# Varying an antibody against a nucleotidyltransferase domain

The antibody Fv studied here covers a mixed surface on a polymerase beta nucleotidyltransferase domain-containing protein from the Patescibacteria group. Helices supply aromatic and charged side chains, strands add aliphatic and acidic ones, and the loops are mostly polar.

Target sequence: MKSTDIIIEQLKKTKPQAIILFGSAARGEMGKDSDFDLLVIQETKKDYFDRVREVRAEIRANVPLDIIVLTPKEARELPKKNSFFAQILKEGKLLYGRI

Starting antibody: VH: EVQLVESGGGLVQPGGSLRLSCAASGFTLKDSKMNWVRQAPGKGLEWVGEIDDGDGDDTTHYAESVKGRFTISRDDSKNSLYLQMNSLKTEDTAVYYCARFDLLPADSDNPDDNMEPWGQGTTVTVSS VL: DIVMTQTPLSLSVTPGQPASISCKSSQSLRLYPNIYNLNWVLQKPGQSPQRLIYEASKRDSGVPDRFSGSGSGTDFTLKISRVEAEDVGVYYCMQLNRGVTFGQGTKLEIK

Predicted starting complex, target first:
């Protein structure tokens, strides 16, 4: 299993404000088949689909990754009205940057 | 109560210009991503374009069919959204709606947090 | 561009009978695990459109539970378990991942 440090260094190329690990990895419950679940917070004017595609294009990882990309405003607002994003902020581990 | 009211539709000749307005009440327009959607007579819904909220720094996106001819803007002091339509073509004939669409889904139990209001529409006819 | 394709384009249904509408997208609408950014919108005769379903399967407030959405990836379905006269109108699926795209619409009528 590759170090998350390599993935974080690759993601820094998109100039994120923050990178947050969530899901089973953040809870310390990783199994052999577990994905890394990452929330990337960065300023962007791109459509949703384009944001994720651009971030994924920078990663050369041999582990399964699930990536969510939010703007700083979305990261502030969605947890107030969406329980999935509230749980990410509650359980997530900040790997880089600041929220 | 959340409301959107469009106005400014009318009859215009091809090549002409028209400006549509959308007045919002019950929410602050600059806090929301706003959209224009149109519907030609007897046809389906077609997205026209969007303007990001105030944190999006007035960023706009347009459907290819209107890019370069239509401009979306917002006047925060009037809590109003505008669609400036230039170089109008007969295929621009439609009812025009303004609408608020959430970019990301919400699962809140509060119904006001999940509202996606549409206006009543204003009719634009482009005809010789 | 994400293309949204609906079938059928027209339904004529006896009251009390079920109805089913299919929507296919040209690309996956997955936003995050188990969540697809697909909405269903109803435009009743003479009215503005209004949202019925968001995230493929979640009903908006005030929408009767005879409406249900399902699907994943690129294939989505709206079902009405028992059609009522008030359900008449045109149903659109829509995506919000890359701009906004609507399906062609499905006109539901009562026989």
């Amino acid at each position: 299993m590759k170090s998350t440090d390599i993935i974080i260094e690759q993601l820094k190329k998109t100039k994120p404000q923050a990178i947050i690990l969530f899901g089973s990895a953040a809870r310390g419950e990783m199994g052999k088949d577990s994905d890394f679940d990452l929330l990337v917070i960065q300023e962007t004017k791109k459509d949703y689909f384009d944001r994720v595609r651009e971030v994924r294009a920078e990663i050369r990882a041999n582990v399964p990754l699930d990536i969510i990309v939010l703007t700083p405003k979305e990261a502030r607002e969605l947890p107030k009205k969406n329980s999935f994003f509230a749980q990410i902020l509650k359980e997530g581990k900040l790997l880089y940057g600041r929220i | 109560e959340v409301q959107l009211v469009e106005s400014g539709g009318g009859l215009v000749q091809p090549g002409g210009s028209l400006r549509l307005s959308c007045a919002a009440s019950g929410f602050t327009l600059k806090d929301s991503k706003m959209n224009w959607v149109r519907q030609a007579p007897g046809k389906g819904l077609e997205w026209v374009g969007e303007i990001d909220d105030g944190d999006g720094d007035d960023t706009t996106h347009y459907a290819e069919s209107v890019k370069g001819r239509f401009t979306i803007s917002r006047d925060d002091s009037k809590n109003s959204l505008y669609l400036q339509m230039n170089s109008l073509k007969t295929e621009d004939t439609a009812v025009y709606y303004c609408a608020r669409f959430d970019l990301l889904p919400a699962d809140s139990d509060n119904p006001d947090d999940n509202m996606e209001p549409w206006g009543q529409g204003t009719t634009v006819t482009v005809s010789s | 561009d994400i293309v949204m394709t609906q079938t059928p384009l027209s339904l004529s249904v006896t009251p009390g009978q079920p109805a089913s509408i299919s929507c296919k997208s040209s690309q996956s609408l997955r936003l995050y695990p188990n969540i697809y950014n697909l909405n269903w919108v109803l435009q009743k005769p003479g009215q503005s459109p209004q949202r019925l379903i968001y995230e493929a399967s979640k009903r908006d407030s005030g929408v009767p539970d005879r409406f249900s959405g399902s699907g994943s990836g690129t294939d989505f379905t709206l079902k009405i378990s028992r059609v009522e006269a008030e359900d008449v109108g045109v149903y659109y699926c829509m995506q919000l991942n890359r701009g906004v795209t609507f399906g062609q619409g499905t006109k539901l009528e009562i026989k």

All structures and outcomes described here were computed from models of the interface, and none was measured. Antibody residues carry H: for the heavy chain or L: for the light chain and are numbered sequentially along each, while target residues have no prefix. Each candidate was compared with its parent, the best design up to that point.

Candidate 1. With asparagine in place of H:Leu104, in CDR-H3, predicted affinity fell. The leucine had rested against Leu78 on a target helix. The mutant could not be placed with confidence, so its contacts are unknown, but a polar amide is probably a poor partner for that nonpolar side chain. The starting design remained the parent.

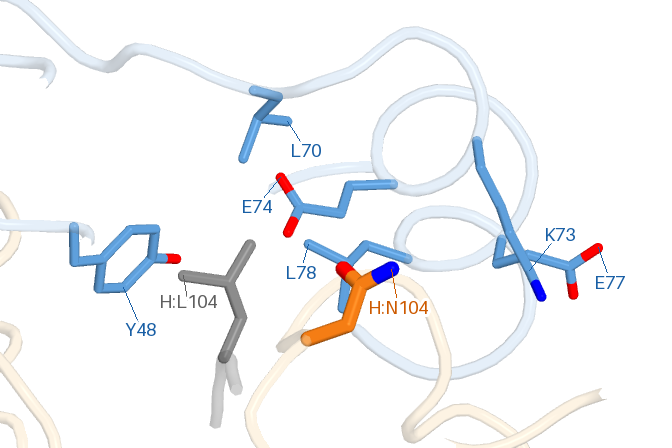
Asparagine (orange) in place of H:Leu104 (gray), overlaid on the parent's pose, with target residues Tyr48, Leu70, Lys73, Glu74, Glu77 and Leu78 in blue. Dashes in these pictures mark polar contacts in a single prediction; a bond that most other predictions lack is treated as absent in the text.

Candidate 2. Serine in place of L:Gly99, in CDR-L3, scored about level with the parent and was not kept. The glycine backbone had formed a hydrogen bond to Asp47. Serine made no lasting contact, and H:Leu103 also lost its packing against Tyr48. The contacts do not explain why these losses went unpenalized.

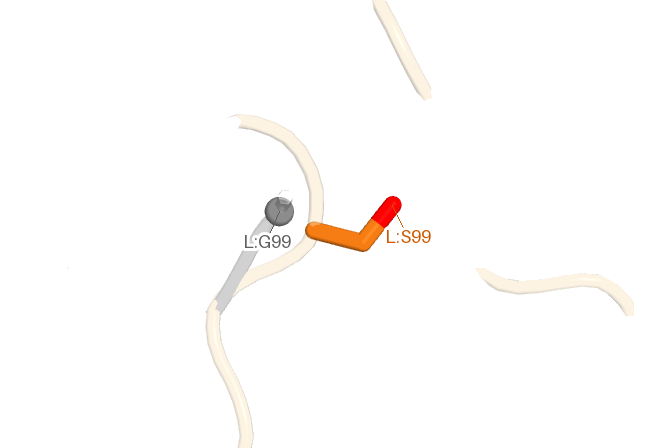
Serine in place of L:Gly99, with the parent overlaid on the new pose and no target residue near enough to draw.

Candidate 3. Leucine in place of L:Gln27, in CDR-L1, left the ranking essentially unchanged. Glutamine had only grazed Phe49, and leucine found no stable partner, while the contact between H:Leu103 and Tyr48 again disappeared. Extra hydrophobicity apparently offered little at the fringe of the interface, and the parent stayed.

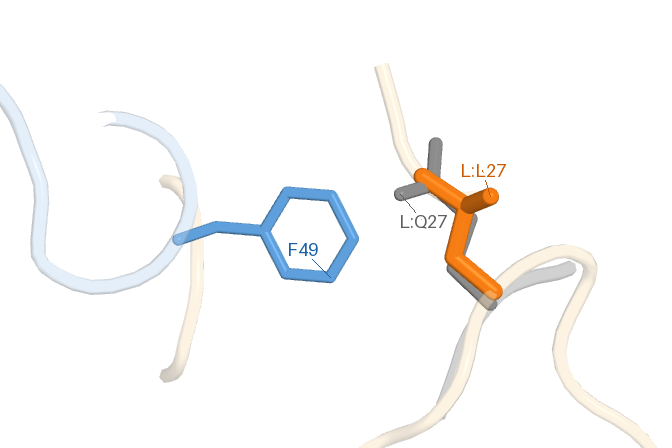
Leucine in place of L:Gln27, shown with target Phe49.

Candidate 4. Threonine in place of L:Asn97, in CDR-L3, was neither favored nor disfavored by the calculation. The backbone hydrogen bonds from this position to the backbones of Tyr48 and Phe49 vanished, and the antibody shifted. L:Tyr32 traded Phe84 for Tyr48 and Leu70, L:Pro33 reached Ile68, and H:Leu103 left Tyr48. The new packing may have offset the losses. The mutation was set aside.

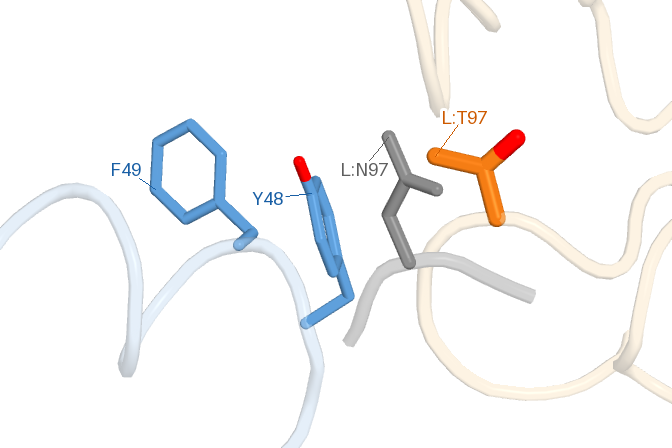
Threonine in place of L:Asn97, shown with target Tyr48 and Phe49.

Candidate 5. The design with serine in place of L:Asn37, in CDR-L1, was predicted to bind better. Neither residue touched the target consistently, so direct contacts cannot account for the gain. A smaller side chain might help the loop settle, although that is conjecture. This candidate became the parent.

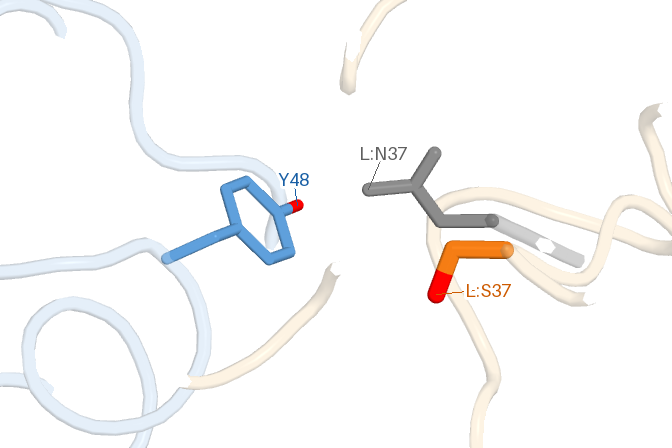
Serine in place of L:Asn37, shown with target Tyr48.

Candidate 6. Tyrosine in place of H:Ala106, in CDR-H3, scored far below the parent. Alanine's methyl group had lain against Lys81, and no reliable model of the complex emerged for the mutant. One plausible reading is that the position has no room for an aromatic ring. Alanine was retained.

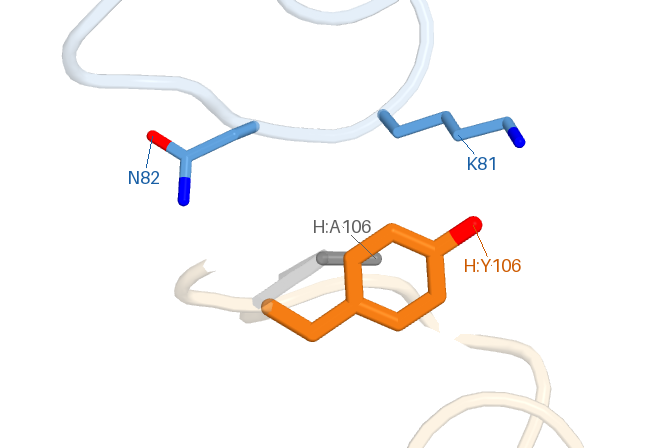
Tyrosine in place of H:Ala106, shown with target Lys81 and Asn82.

Candidate 7. With glycine in place of L:Asn97, predicted affinity rose. Unlike threonine, glycine preserved the backbone hydrogen bonds to Tyr48 and Phe49. L:Leu29 now packed against Phe49 as L:Gln27 let go of it, and L:Pro33 met Asp66. Main-chain bonds need no side chain, so removing the amide may have let the light-chain loops fit more closely around Phe49. Glycine was carried forward along with L:Ser37.

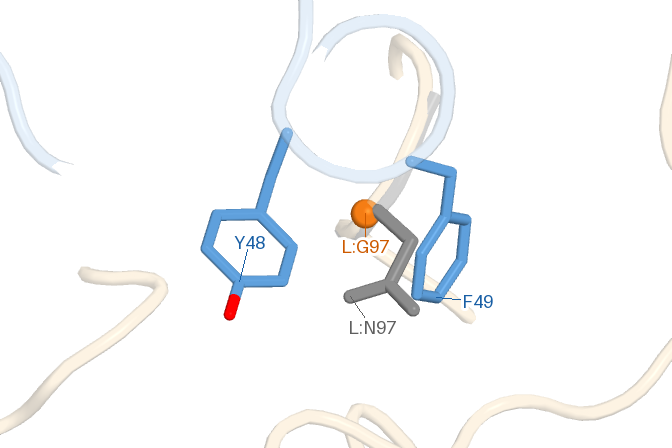
Glycine in place of L:Asn97, shown with target Tyr48 and Phe49.

Candidate 8. Leucine in place of L:Gln95, in CDR-L3, was strongly disfavored by the calculation. Leucine did pack against Phe49, which glutamine had merely brushed. However, L:Leu29 lost its hold on that ring, and L:Gly97 lost its backbone bonds to both Tyr48 and Phe49. The local gain seems to have disrupted a more valuable arrangement, and glutamine stayed.

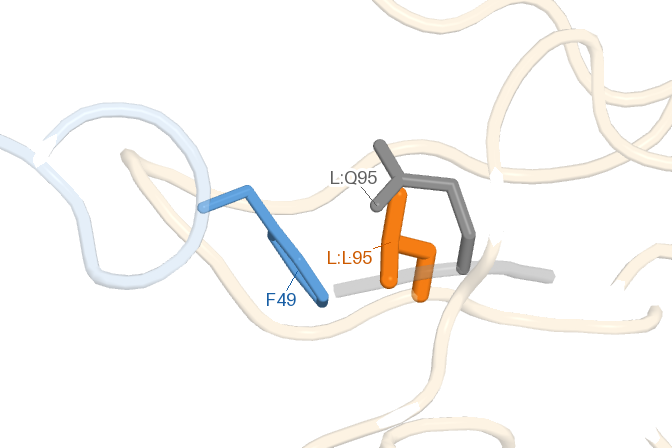
Leucine in place of L:Gln95, shown with target Phe49.

Candidate 9. Phenylalanine in place of H:Leu104 scored far above the parent. Leucine had by now been touching Leu78 and Phe85, and phenylalanine kept both while adding Tyr48. Elsewhere, the salt bridge to Lys73 passed from H:Asp55 to H:Asp31, H:Asp55 came near the like-charged Glu43, and L:Leu31 lost a backbone hydrogen bond to Tyr48. The order of phenylalanine over leucine over asparagine suggests a hydrophobic patch that a large ring covers best. This design became the parent.

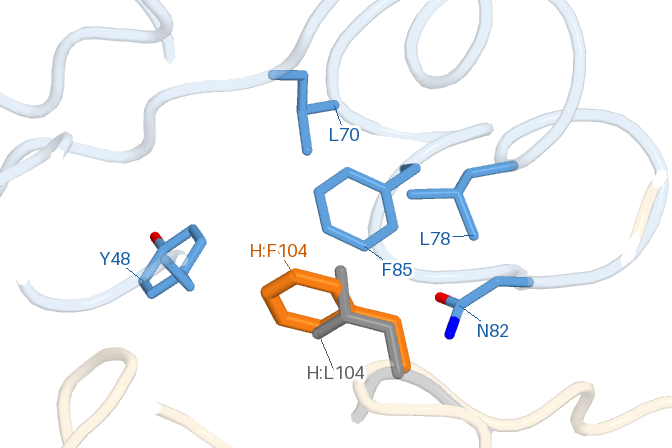
Phenylalanine in place of H:Leu104, shown with target Tyr48, Leu70, Leu78, Asn82 and Phe85.

Candidate 10. Alanine in place of L:Asp60, in CDR-L2, made no appreciable difference to predicted affinity. Neither residue engaged the target, so the charge was probably too remote to matter. The mutation was not adopted.

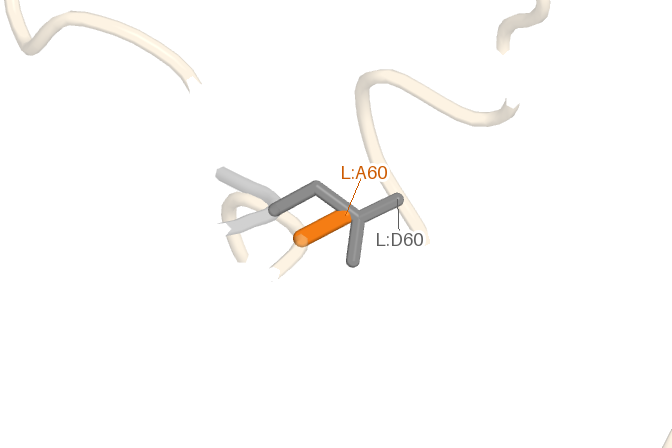
Alanine in place of L:Asp60, with no target residue near enough to draw.

Candidate 11. The design with proline in place of H:Leu103, in CDR-H3, ranked lower and was dropped. Packing against Tyr48 was lost, although H:Lys33 gained a salt bridge to Asp47. Earlier candidates had shed the same Tyr48 contact without penalty, so proline's restriction of the loop backbone, right beside H:Phe104, may have been the greater problem.

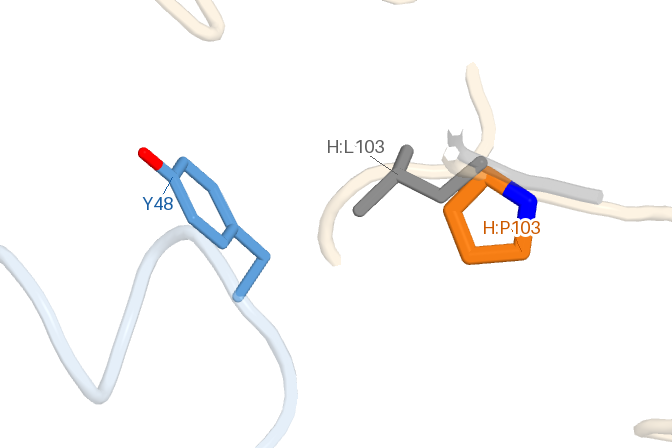
Proline in place of H:Leu103, shown with target Tyr48.

Candidate 12. With asparagine in place of L:Leu31, in CDR-L1, the antibody was predicted to bind worse. Leucine had spanned Tyr48 and Phe49, whereas asparagine touched only Tyr48. H:Phe104 gained contact with Leu70, but H:His61 lost a hydrogen bond to the Lys45 backbone. The two adjacent rings probably prefer a nonpolar cover, and leucine was kept.

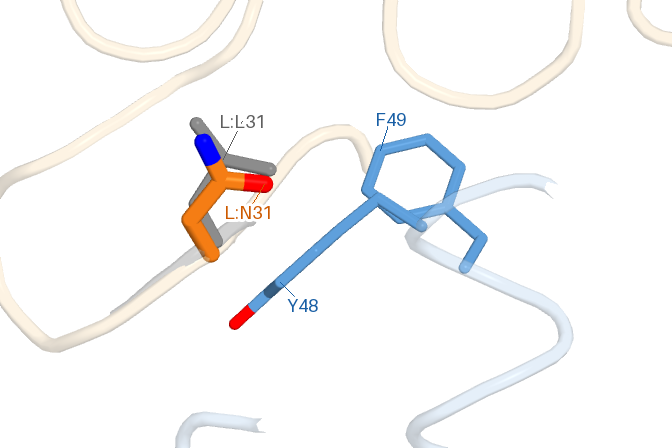
Asparagine in place of L:Leu31, shown with target Tyr48 and Phe49.

Candidate 13. Histidine in place of L:Tyr32, in CDR-L1, ranked alongside the parent. The smaller ring still lay against Phe22, Asp37, Ile68 and Phe84, but it lacked tyrosine's contact with Asp66 and its hydrogen bond to Asp37. The shared ring packing therefore appeared to matter more than that bond. Tyrosine remained.

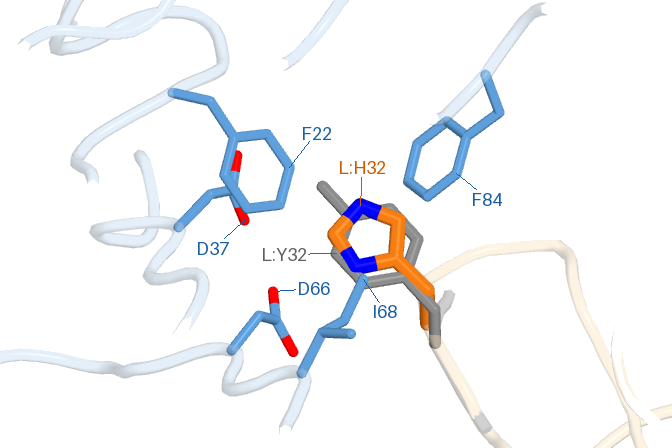
Histidine in place of L:Tyr32, shown with target Phe22, Asp37, Asp66, Ile68 and Phe84.

Candidate 14. With isoleucine in place of H:Leu103, predicted affinity held steady. Both isomers packed against Tyr48, which suggests that the branching of an aliphatic side chain matters little here when, unlike proline, it leaves the backbone unlocked. The parent was unchanged.

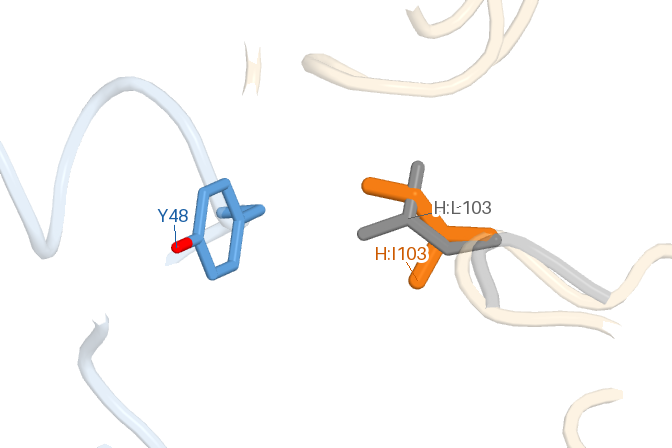
Isoleucine in place of H:Leu103, shown with target Tyr48.

Candidate 15. Serine in place of L:Gly97 scored below the parent. The backbone bonds to Tyr48 and Phe49 survived, but L:Ile2 and L:Leu29 both came away from Phe49, and H:His61 lost its bond to Lys45. As with asparagine and threonine, even a small side chain here seems to hinder close packing around Phe49. Glycine stayed.

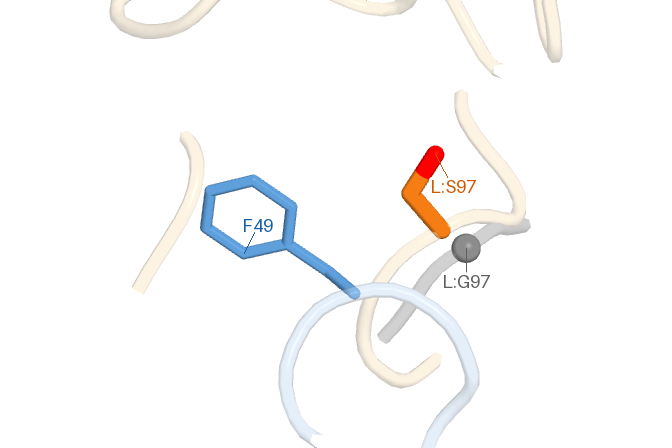
Serine in place of L:Gly97, shown with target Phe49.

The best design overall was candidate 9, which combined L:Ser37, L:Gly97 and H:Phe104. It ranked far higher than the starting antibody, and its interface was predicted with confidence.

Final antibody: VH: EVQLVESGGGLVQPGGSLRLSCAASGFTLKDSKMNWVRQAPGKGLEWVGEIDDGDGDDTTHYAESVKGRFTISRDDSKNSLYLQMNSLKTEDTAVYYCARFDLFPADSDNPDDNMEPWGQGTTVTVSS VL: DIVMTQTPLSLSVTPGQPASISCKSSQSLRLYPNIYSLNWVLQKPGQSPQRLIYEASKRDSGVPDRFSGSGSGTDFTLKISRVEAEDVGVYYCMQLGRGVTFGQGTKLEIK

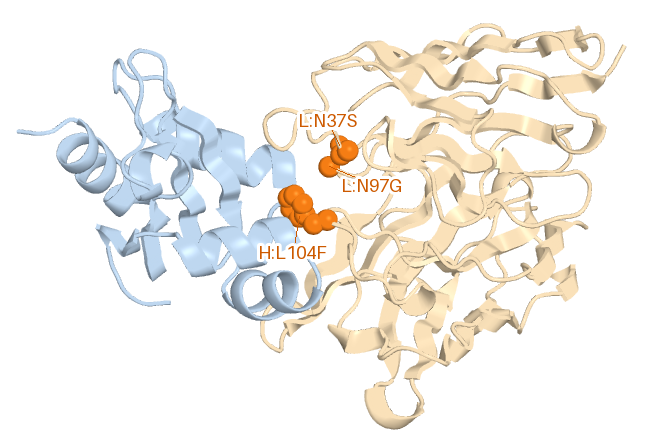
The whole final complex, with the target in pale blue, the antibody in pale orange and the side chains that differ from the start as orange spheres.

Against this target, the predictions favor a binder that encloses Tyr48 and Phe49 and covers the neighboring Leu78 and Phe85. On the heavy chain, that means a large nonpolar ring at H:104, leucine or isoleucine at H:103, and a small residue such as alanine at H:106. On the light chain, it means glycine at L:97 to pair with the target backbone, leucine at L:31 across both rings, and tyrosine or histidine at L:32. Glutamine at L:95 and serine at L:37 are also preferred, probably for indirect reasons.

Polar contacts complete the modelled interface, although no mutation tested them. H:Asp107 hydrogen bonds to Ser83, and salt bridges join H:Asp31 to Lys73, L:Arg30 to Asp66 and L:Arg98 to Asp50.

The predictions disfavor a polar amide at H:104 or L:31, proline at H:103, a bulky ring at H:106 and even a small side chain at L:97. They also disfavor a new hydrophobic contact, such as leucine at L:95, that comes at the cost of the backbone pairing and packing around Phe49.